Designing a nanobody against UPF0102 protein ENP65_01200

The target is UPF0102 protein ENP65_01200 from a Dehalococcoidia bacterium.

Target sequence: MSRTGEAGRQAERAARDYLVGQGYTVREVNFRTRLGEVDIIAEKDGCVVFVEVRARRAGGLAGPAESVTPRKLWRLVQAALEYRANRPELPPQVRFDFIGVELDGAGRPRRLDHIENILEAPPGLI

Starting nanobody, numbered sequentially rather than by an antibody scheme: QVQLVESGGGSVQPGESLRLSCQASGRISDFVVVAWYRQAPGKQRELVARIYRGGFSDYGDSAWGRFTISRDNTRNTVYLQMTSLNVEDTAVYYCNGRILPDRGSQGYLDYWGRGTQVTVSS

Predicted complex (target, then binder):
């Protein structure tokens, strides 16, 4: 198993636990379609939140907004459209978020950056 | 039945330190997050610190730089080490834990301790 695959799973677990600690209800993890994918689907305060999770090592990519390319954003939106298509009970408000998880040498989470609402373009994103 | 029991509160003078303990009746590692909250008279309950199952921690504004949260899975205990206490830290401190329910359920289960009093006075 590659280190990237293990690091990704560690980051996703950390992000899920973080969201629960922030008061989110986690609806689903690792939702994939032919056109897209979403790492975590969560809900809080009448809003459905589609979350992209990215693992990094200390000294790696900082500033999580730079790691969300237009291609990834497009795939995230496609997955969100598919998820909502057969779930009319979902709240109508939608948000797309990014969580970057910095892992230490043993794969433990050291820092977590949560960027809300990445579709409203931080400078340099989209 | 999951229970969280706080201990270690008491009366101290400004500048002194205290360590609070939150002990779980089950396994502390079953909680995805354990947190300390506090409530002073006439104020809303506020976050002090959280520790997540993976070891990551975060802190409320009032605790930043002075308090440290840690977990000992062997003792089934989460600690809050408080230093440089001042009178504004006087409050009841509560331990909170969250568990994800069985597969197929949404949300999380909240568990609260009864609280331990910390009083800082000169």
């Amino acid at each position: 198993m590659s280190r990237t695959g293990e690091a990704g799973r560690q980051a996703e677990r950390a992000a899920r636990d973080y969201l629960v600690g922030q008061g989110y209800t986690v609806r689903e993890v690792n939702f994939r379609t032919r056109l897209g994918e979403v790492d975590i689907i969560a809900e809080k305060d009448g809003c459905v939140v589609f979350v992209e999770v990215r693992a990094r090592r200390a000294g790696g990519l900082a500033g999580p907004a730079e790691s969300v390319t237009p291609r990834k954003l497009w795939r995230l939106v496609q997955a969100a459209l598919e998820y909502r298509a057969n779930r009319p009970e979902l709240p109508p408000q939608v948000r797309f978020d990014f969580i970057g998880v910095e892992l230490d040498g043993a794969g433990r989470p050291r820092r977590l950056d949560h960027i809300e609402n990445i579709l409203e373009a931080p400078p340099g994103l989209i | 039945q999951v229970q969280l029991v706080e201990s270690g509160g008491g009366s101290v003078q400004p500048g002194e330190s205290l360590r609070l303990s939150c002990q779980a009746s089950g396994r502390i590692s079953d909680f995805v997050v354990v947190a300390w909250y506090r409530q002073a008279p006439g104020k809303q309950r506020e976050l002090v610190a959280r520790i997540y199952r993976g070891g990551f921690s975060d802190y409320g504004d009032s605790a930043w730089g002075r308090f440290t949260i840690s977990r000992d899975n062997t003792r089934n205990t989460v600690y809050l080490q408080m230093t440089s206490l001042n009178v504004e830290d006087t409050a009841v401190y509560y331990c909170n834990g969250r568990i994800l329910p069985d597969r197929g359920s949404q949300g999380y289960l909240d568990y609260w301790g009864r609280g331990t009093q910390v009083t800082v006075s000169s």

Nothing here has been assayed; every structure and every effect on binding is a model's prediction.

1. Suppose someone swaps in V33I. Would that be an upgrade for binding? No, a large predicted downgrade. In the binder's CDR1, Val33 rests against target Gly21, and with isoleucine the model finds no reliable complex. The fit against this helix may leave no room for an extra carbon. The starting design remains the running best.

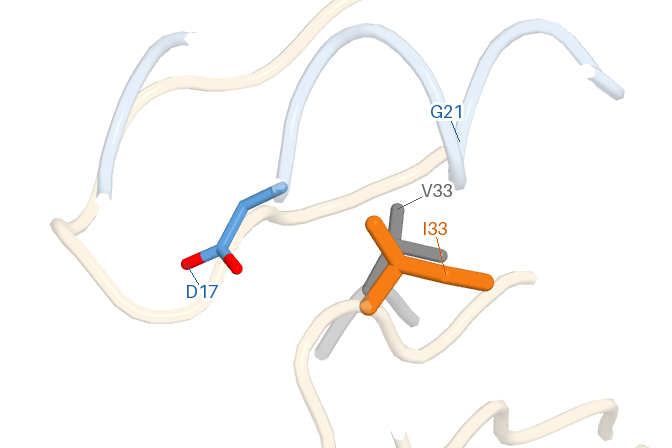
V33I beside target Asp17 and Gly21, with the old side chain gray, the new one orange and target residues blue. Dashes in these pictures mark polar contacts in a single prediction; the text counts only contacts that most of the models share.

2. Up, down or flat: binding after V32T+Y52F+R53H+G107Y? Far down, the model predicts, with no dependable pose. Phenylalanine lacks the hydroxyl that binder Tyr52 can offer in its hydrogen bond to target Gln22, and histidine is a poor substitute in binder Arg53's salt bridge to target Asp17. Either could matter, but the four replacements cannot be separated.

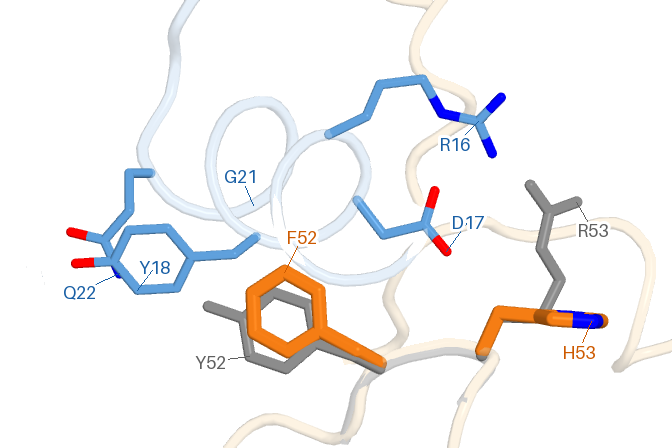
Y52F and R53H overlaid on the earlier pose, near target Arg16, Asp17 and Gln22.

3. Is Y52L likely to harm binding? Yes, it is predicted to be very harmful. Tyr52, in the binder's CDR2, lies across target Asp17, Tyr18 and Gly21 while hydrogen bonding to Gln22. The leucine mutant has no convincing placement, suggesting that this stretch of helix needs the broad ring, its polar tip or both.

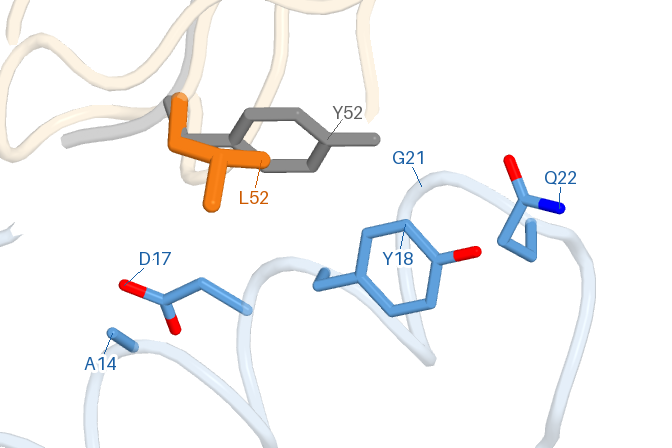
Y52L with target Asp17, Tyr18, Gly21 and Gln22.

4. Does G107H improve binding, or is it a liability? It is a predicted liability. Gly107, in the binder's CDR3, only grazes target Thr25, and so does histidine, so the contacts do not explain the decline. Perhaps the loop benefits from glycine's flexibility.

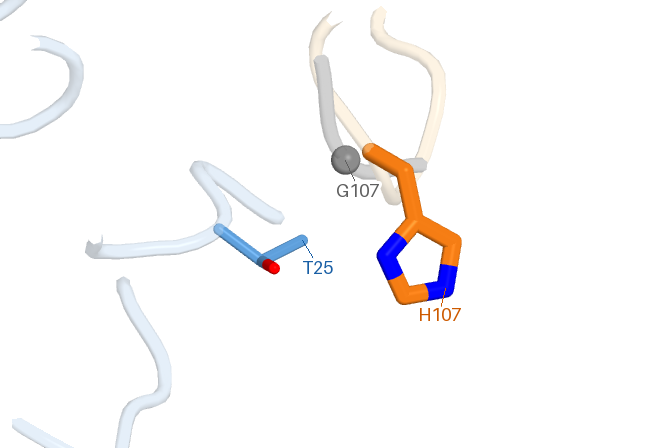
G107H next to target Thr25.

5. Would you expect F56L to help this binder engage the target? Yes, the model says it should help. In CDR2, Phe56 leans on target Arg111 and Leu112, whereas leucine meets Pro109 and Arg110. The smaller hydrophobic side chain may settle more easily against this segment. This mutant becomes the running best.

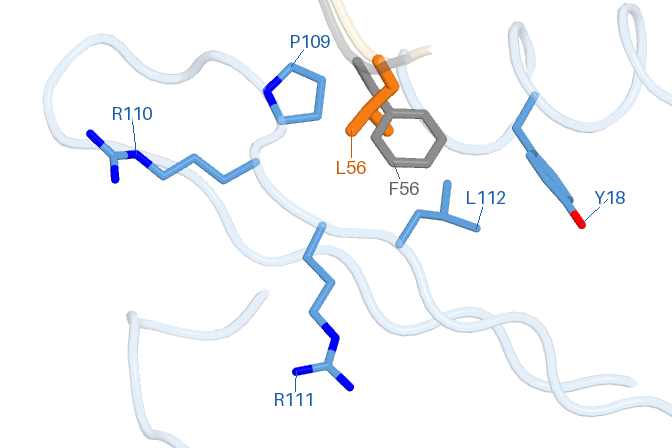
F56L with target Pro109, Arg110, Arg111 and Leu112.

6. Would R50F+L56V+R98K+G107F compromise the binder's hold? Yes, severely, in the prediction, and no trustworthy pose emerges. In the running best, binder Arg50, Arg98 and Gly107 hydrogen bond to the target backbone at Gly21, Val20 and Val26, respectively. Phe50 has no side-chain donor, Lys98 has less reach, and Val56 shortens the side chain facing target Pro109. Any of the four replacements might contribute.

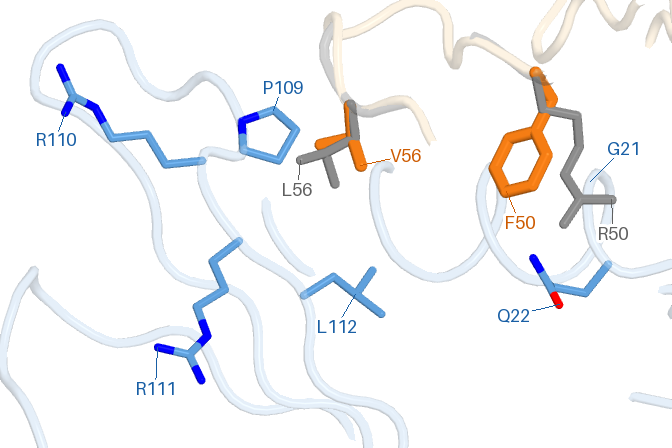
L56V and R50F overlaid on the earlier pose, with target Gly21, Gln22 and Pro109 through Leu112.

7. Suppose someone swaps in V32A+L100E. Would that be an upgrade? Yes, a predicted upgrade for binding. Binder Leu100 simply rests on target Arg16, but glutamate forms salt bridges with Arg13 and Arg16 and touches Val20 and Val26. That charge pairing plausibly outweighs the nearby negative charge of target Asp17. Binder Ala32 keeps valine's contacts with target Asp17 and Val20, while binder Tyr52 loses touch with Gly21. Neither replacement is tested alone, and both join the running best.

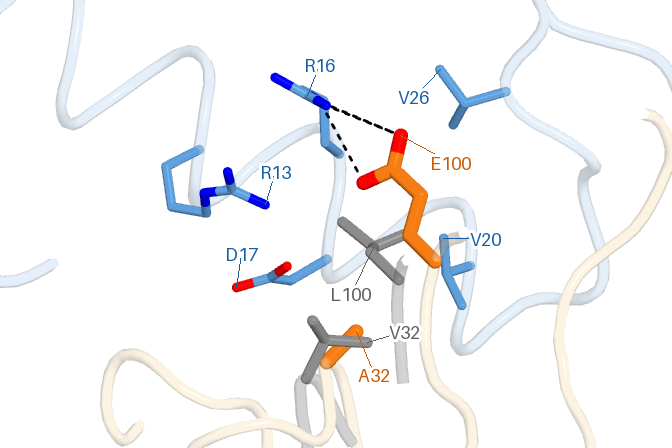
L100E and V32A with target Arg13, Arg16, Asp17, Val20 and Val26.

8. Up, down or flat: binding after R53E+G107S? Sharply down in the model, which cannot place the mutant reliably. Binder Arg53 pairs with target Asp17, though it also sits near the positive Arg13. Glutamate would turn that pairing into repulsion, a likely cause, although losing the binder's Gly107 may add to it.

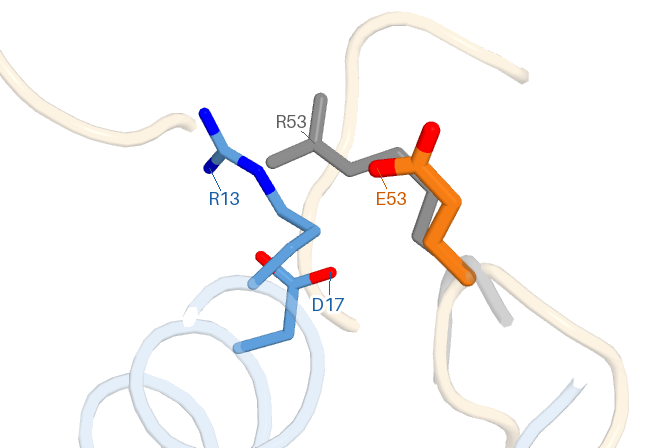
R53E overlaid on the earlier pose, beside target Arg13 and Asp17.

9. Is R50H+R98W+G107Q+Y108F likely to harm binding? Yes, the predicted harm is large. Binder Arg50 and Arg98 normally grip the target backbone around Val20 and Gly21, with binder Tyr108 against Val20 and Gly23. The mutant docks elsewhere, its Trp98 among target Val77, Leu81 and Phe96 and its Phe108 against Phe96 and Leu119. These hydrophobic contacts apparently do not make up for leaving the original site.

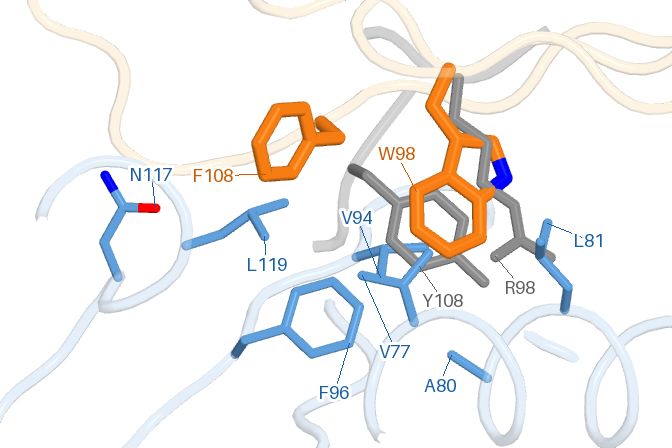
R98W and Y108F near target Val77, Leu81, Phe96 and Leu119, with the earlier binder overlaid on the mutant's pose.

10. Does V33A+S57T+G104R+S105G improve binding, or is it a liability? It improves predicted binding. Two CDR3 positions that had no lasting contact now reach a target strand. Binder Arg104 lies along Val26, Arg27 and Val29, despite the like charge of target Arg16 nearby, and binder Gly105 bonds backbone to backbone with Val26. The binder's Ala33 only brushes Gly21, and its Thr57, like the serine, stays clear of the target. Binder Asp58 gains a hydrogen bond to target Gln22, while Arg98 loses its bond to target Val20 and Glu100 its bridge to Arg13. The strand contacts may drive the gain, but no replacement is isolated. All four enter the running best.

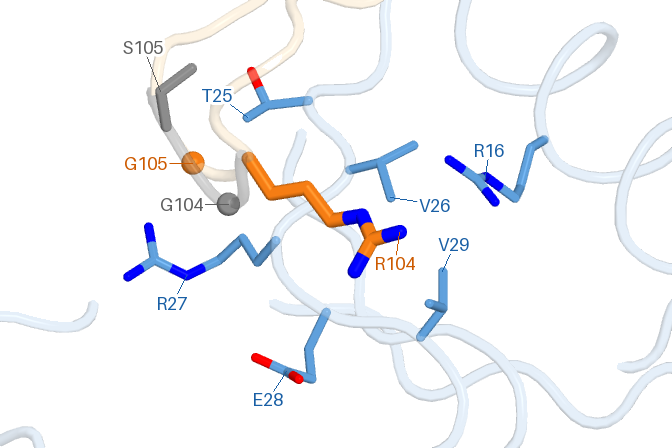
G104R and S105G with target Arg16 and Thr25 through Val29.

11. Would you expect R53Y+G107Y to help the binder engage? No, it is predicted to hinder engagement. Binder Tyr53 lies against target Arg13 and Asp17 but cannot keep arginine's salt bridge, and Tyr107 merely skims target Thr25, as glycine does. Packing seems a poor trade for charge pairing, though either replacement could be responsible.

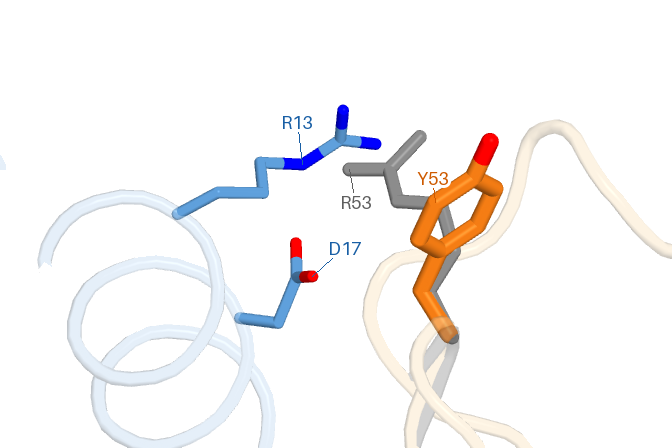
R53Y beside target Arg13 and Asp17.

12. Would R50S+R98T+E100Y+Q106H compromise the binder's hold? Yes, the modelled hold is far weaker, with no settled pose. Serine and threonine are probably too short to reach the backbone of target Gly21 as the binder's two arginines do, and tyrosine removes the charge that pairs with target Arg16. Binder Gln106 has little contact to lose, but the blame cannot be divided.

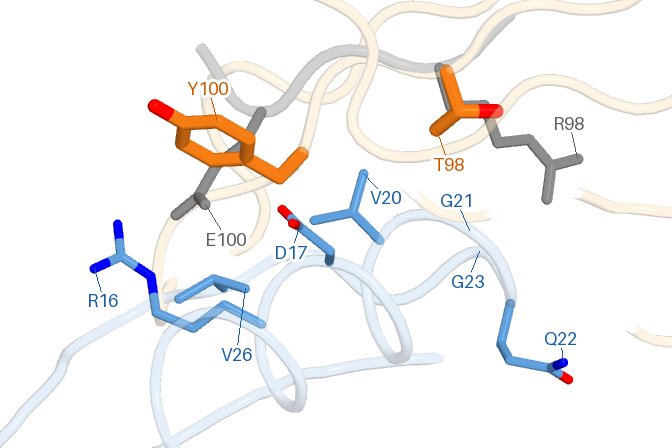
E100Y and R98T overlaid on the earlier pose, near target Arg16, Val20, Gly21 and Val26.

13. Suppose someone swaps in R50F+G105E. Would that be an upgrade? No, a steep downgrade in computed binding, leaving the placement uncertain. Binder Phe50 cannot reproduce arginine's hydrogen bond to target Gly21. Binder Glu105 could in principle keep the backbone bond to target Val26, but may disfavor the loop shape that glycine allows.

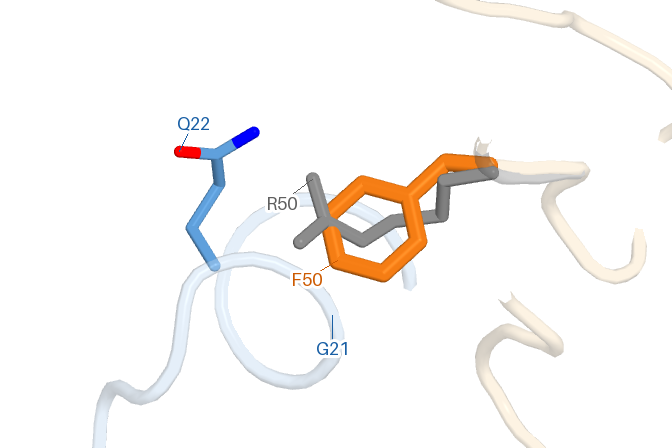
R50F overlaid on the earlier pose, beside target Gly21 and Gln22.

14. Up, down or flat: binding after R98Y? Far down, by prediction. Binder Arg98 covers target Val20 and Gly21 and hydrogen bonds to the Gly21 backbone. With tyrosine, the binder shifts to another pose, where the ring meets target Val77 and Leu81. Because this replacement comes alone, it is good evidence that Arg98 helps anchor the binder at the helix end.

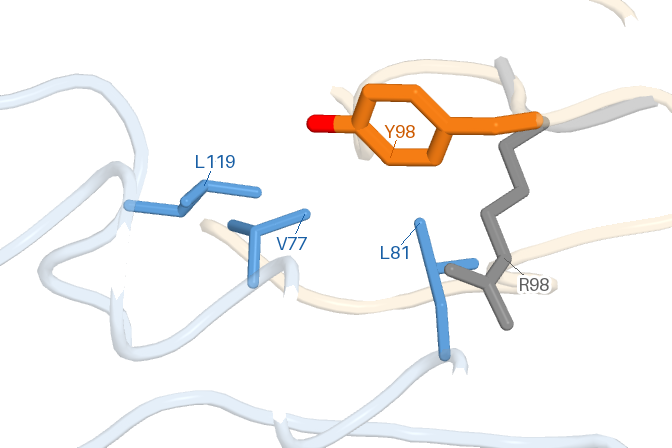
R98Y near target Val77, Leu81 and Leu119, with the earlier binder overlaid on the mutant's pose.

15. Is E100G+R104D likely to harm binding? Yes, the expected harm is severe, and no credible complex forms in the model. Glycine removes binder Glu100's salt bridge to target Arg16 and its packing against Val20 and Val26. Binder Asp104 might seem a better charge match for Arg16, but it is probably too short to cover the strand as arginine does. Either loss could dominate.

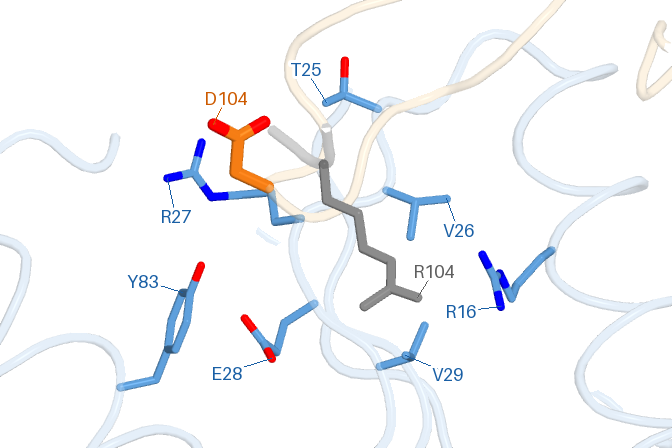
R104D overlaid on the earlier pose, with target Arg16, Val26, Arg27 and Val29.

The best design overall is mutant 10, which carries V32A+V33A+F56L+S57T+L100E+G104R+S105G. It is predicted to bind far better than the start, with a confidently modelled interface.

Final sequence: QVQLVESGGGSVQPGESLRLSCQASGRISDFAAVAWYRQAPGKQRELVARIYRGGLTDYGDSAWGRFTISRDNTRNTVYLQMTSLNVEDTAVYYCNGRIEPDRRGQGYLDYWGRGTQVTVSS

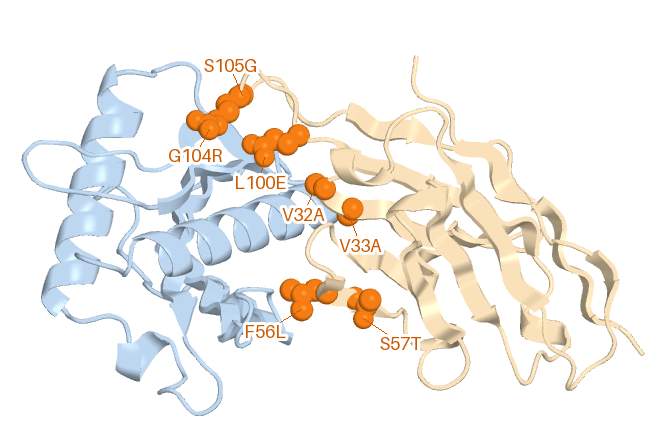
The whole final complex, with the target pale blue, the binder pale orange and side chains that differ from the start as orange spheres.

The predictions favor a binder that clasps the target helix from Arg16 to Gln22 and reaches the adjoining strand. The clearest anchors are binder Tyr52, a ring with a polar tip for target Gln22, and binder Arg98, a long hydrogen-bond donor for the Gly21 backbone. Leucine is preferred to phenylalanine at binder position 56, against target Pro109 through Leu112.

Evidence from combined replacements also favors binder Arg50 as another donor to target Gly21, a positive Arg53 opposite target Asp17, and a negative Glu100 opposite target Arg16. Along the strand around target Val26, it favors the binder's long Arg104 and flexible Gly105. Alanine is accommodated at binder positions 32 and 33.

The predictions argue against extra bulk at binder position 33, replacing Gly107, breaking either salt bridge, or trading the backbone-binding arginines for aromatic or short side chains.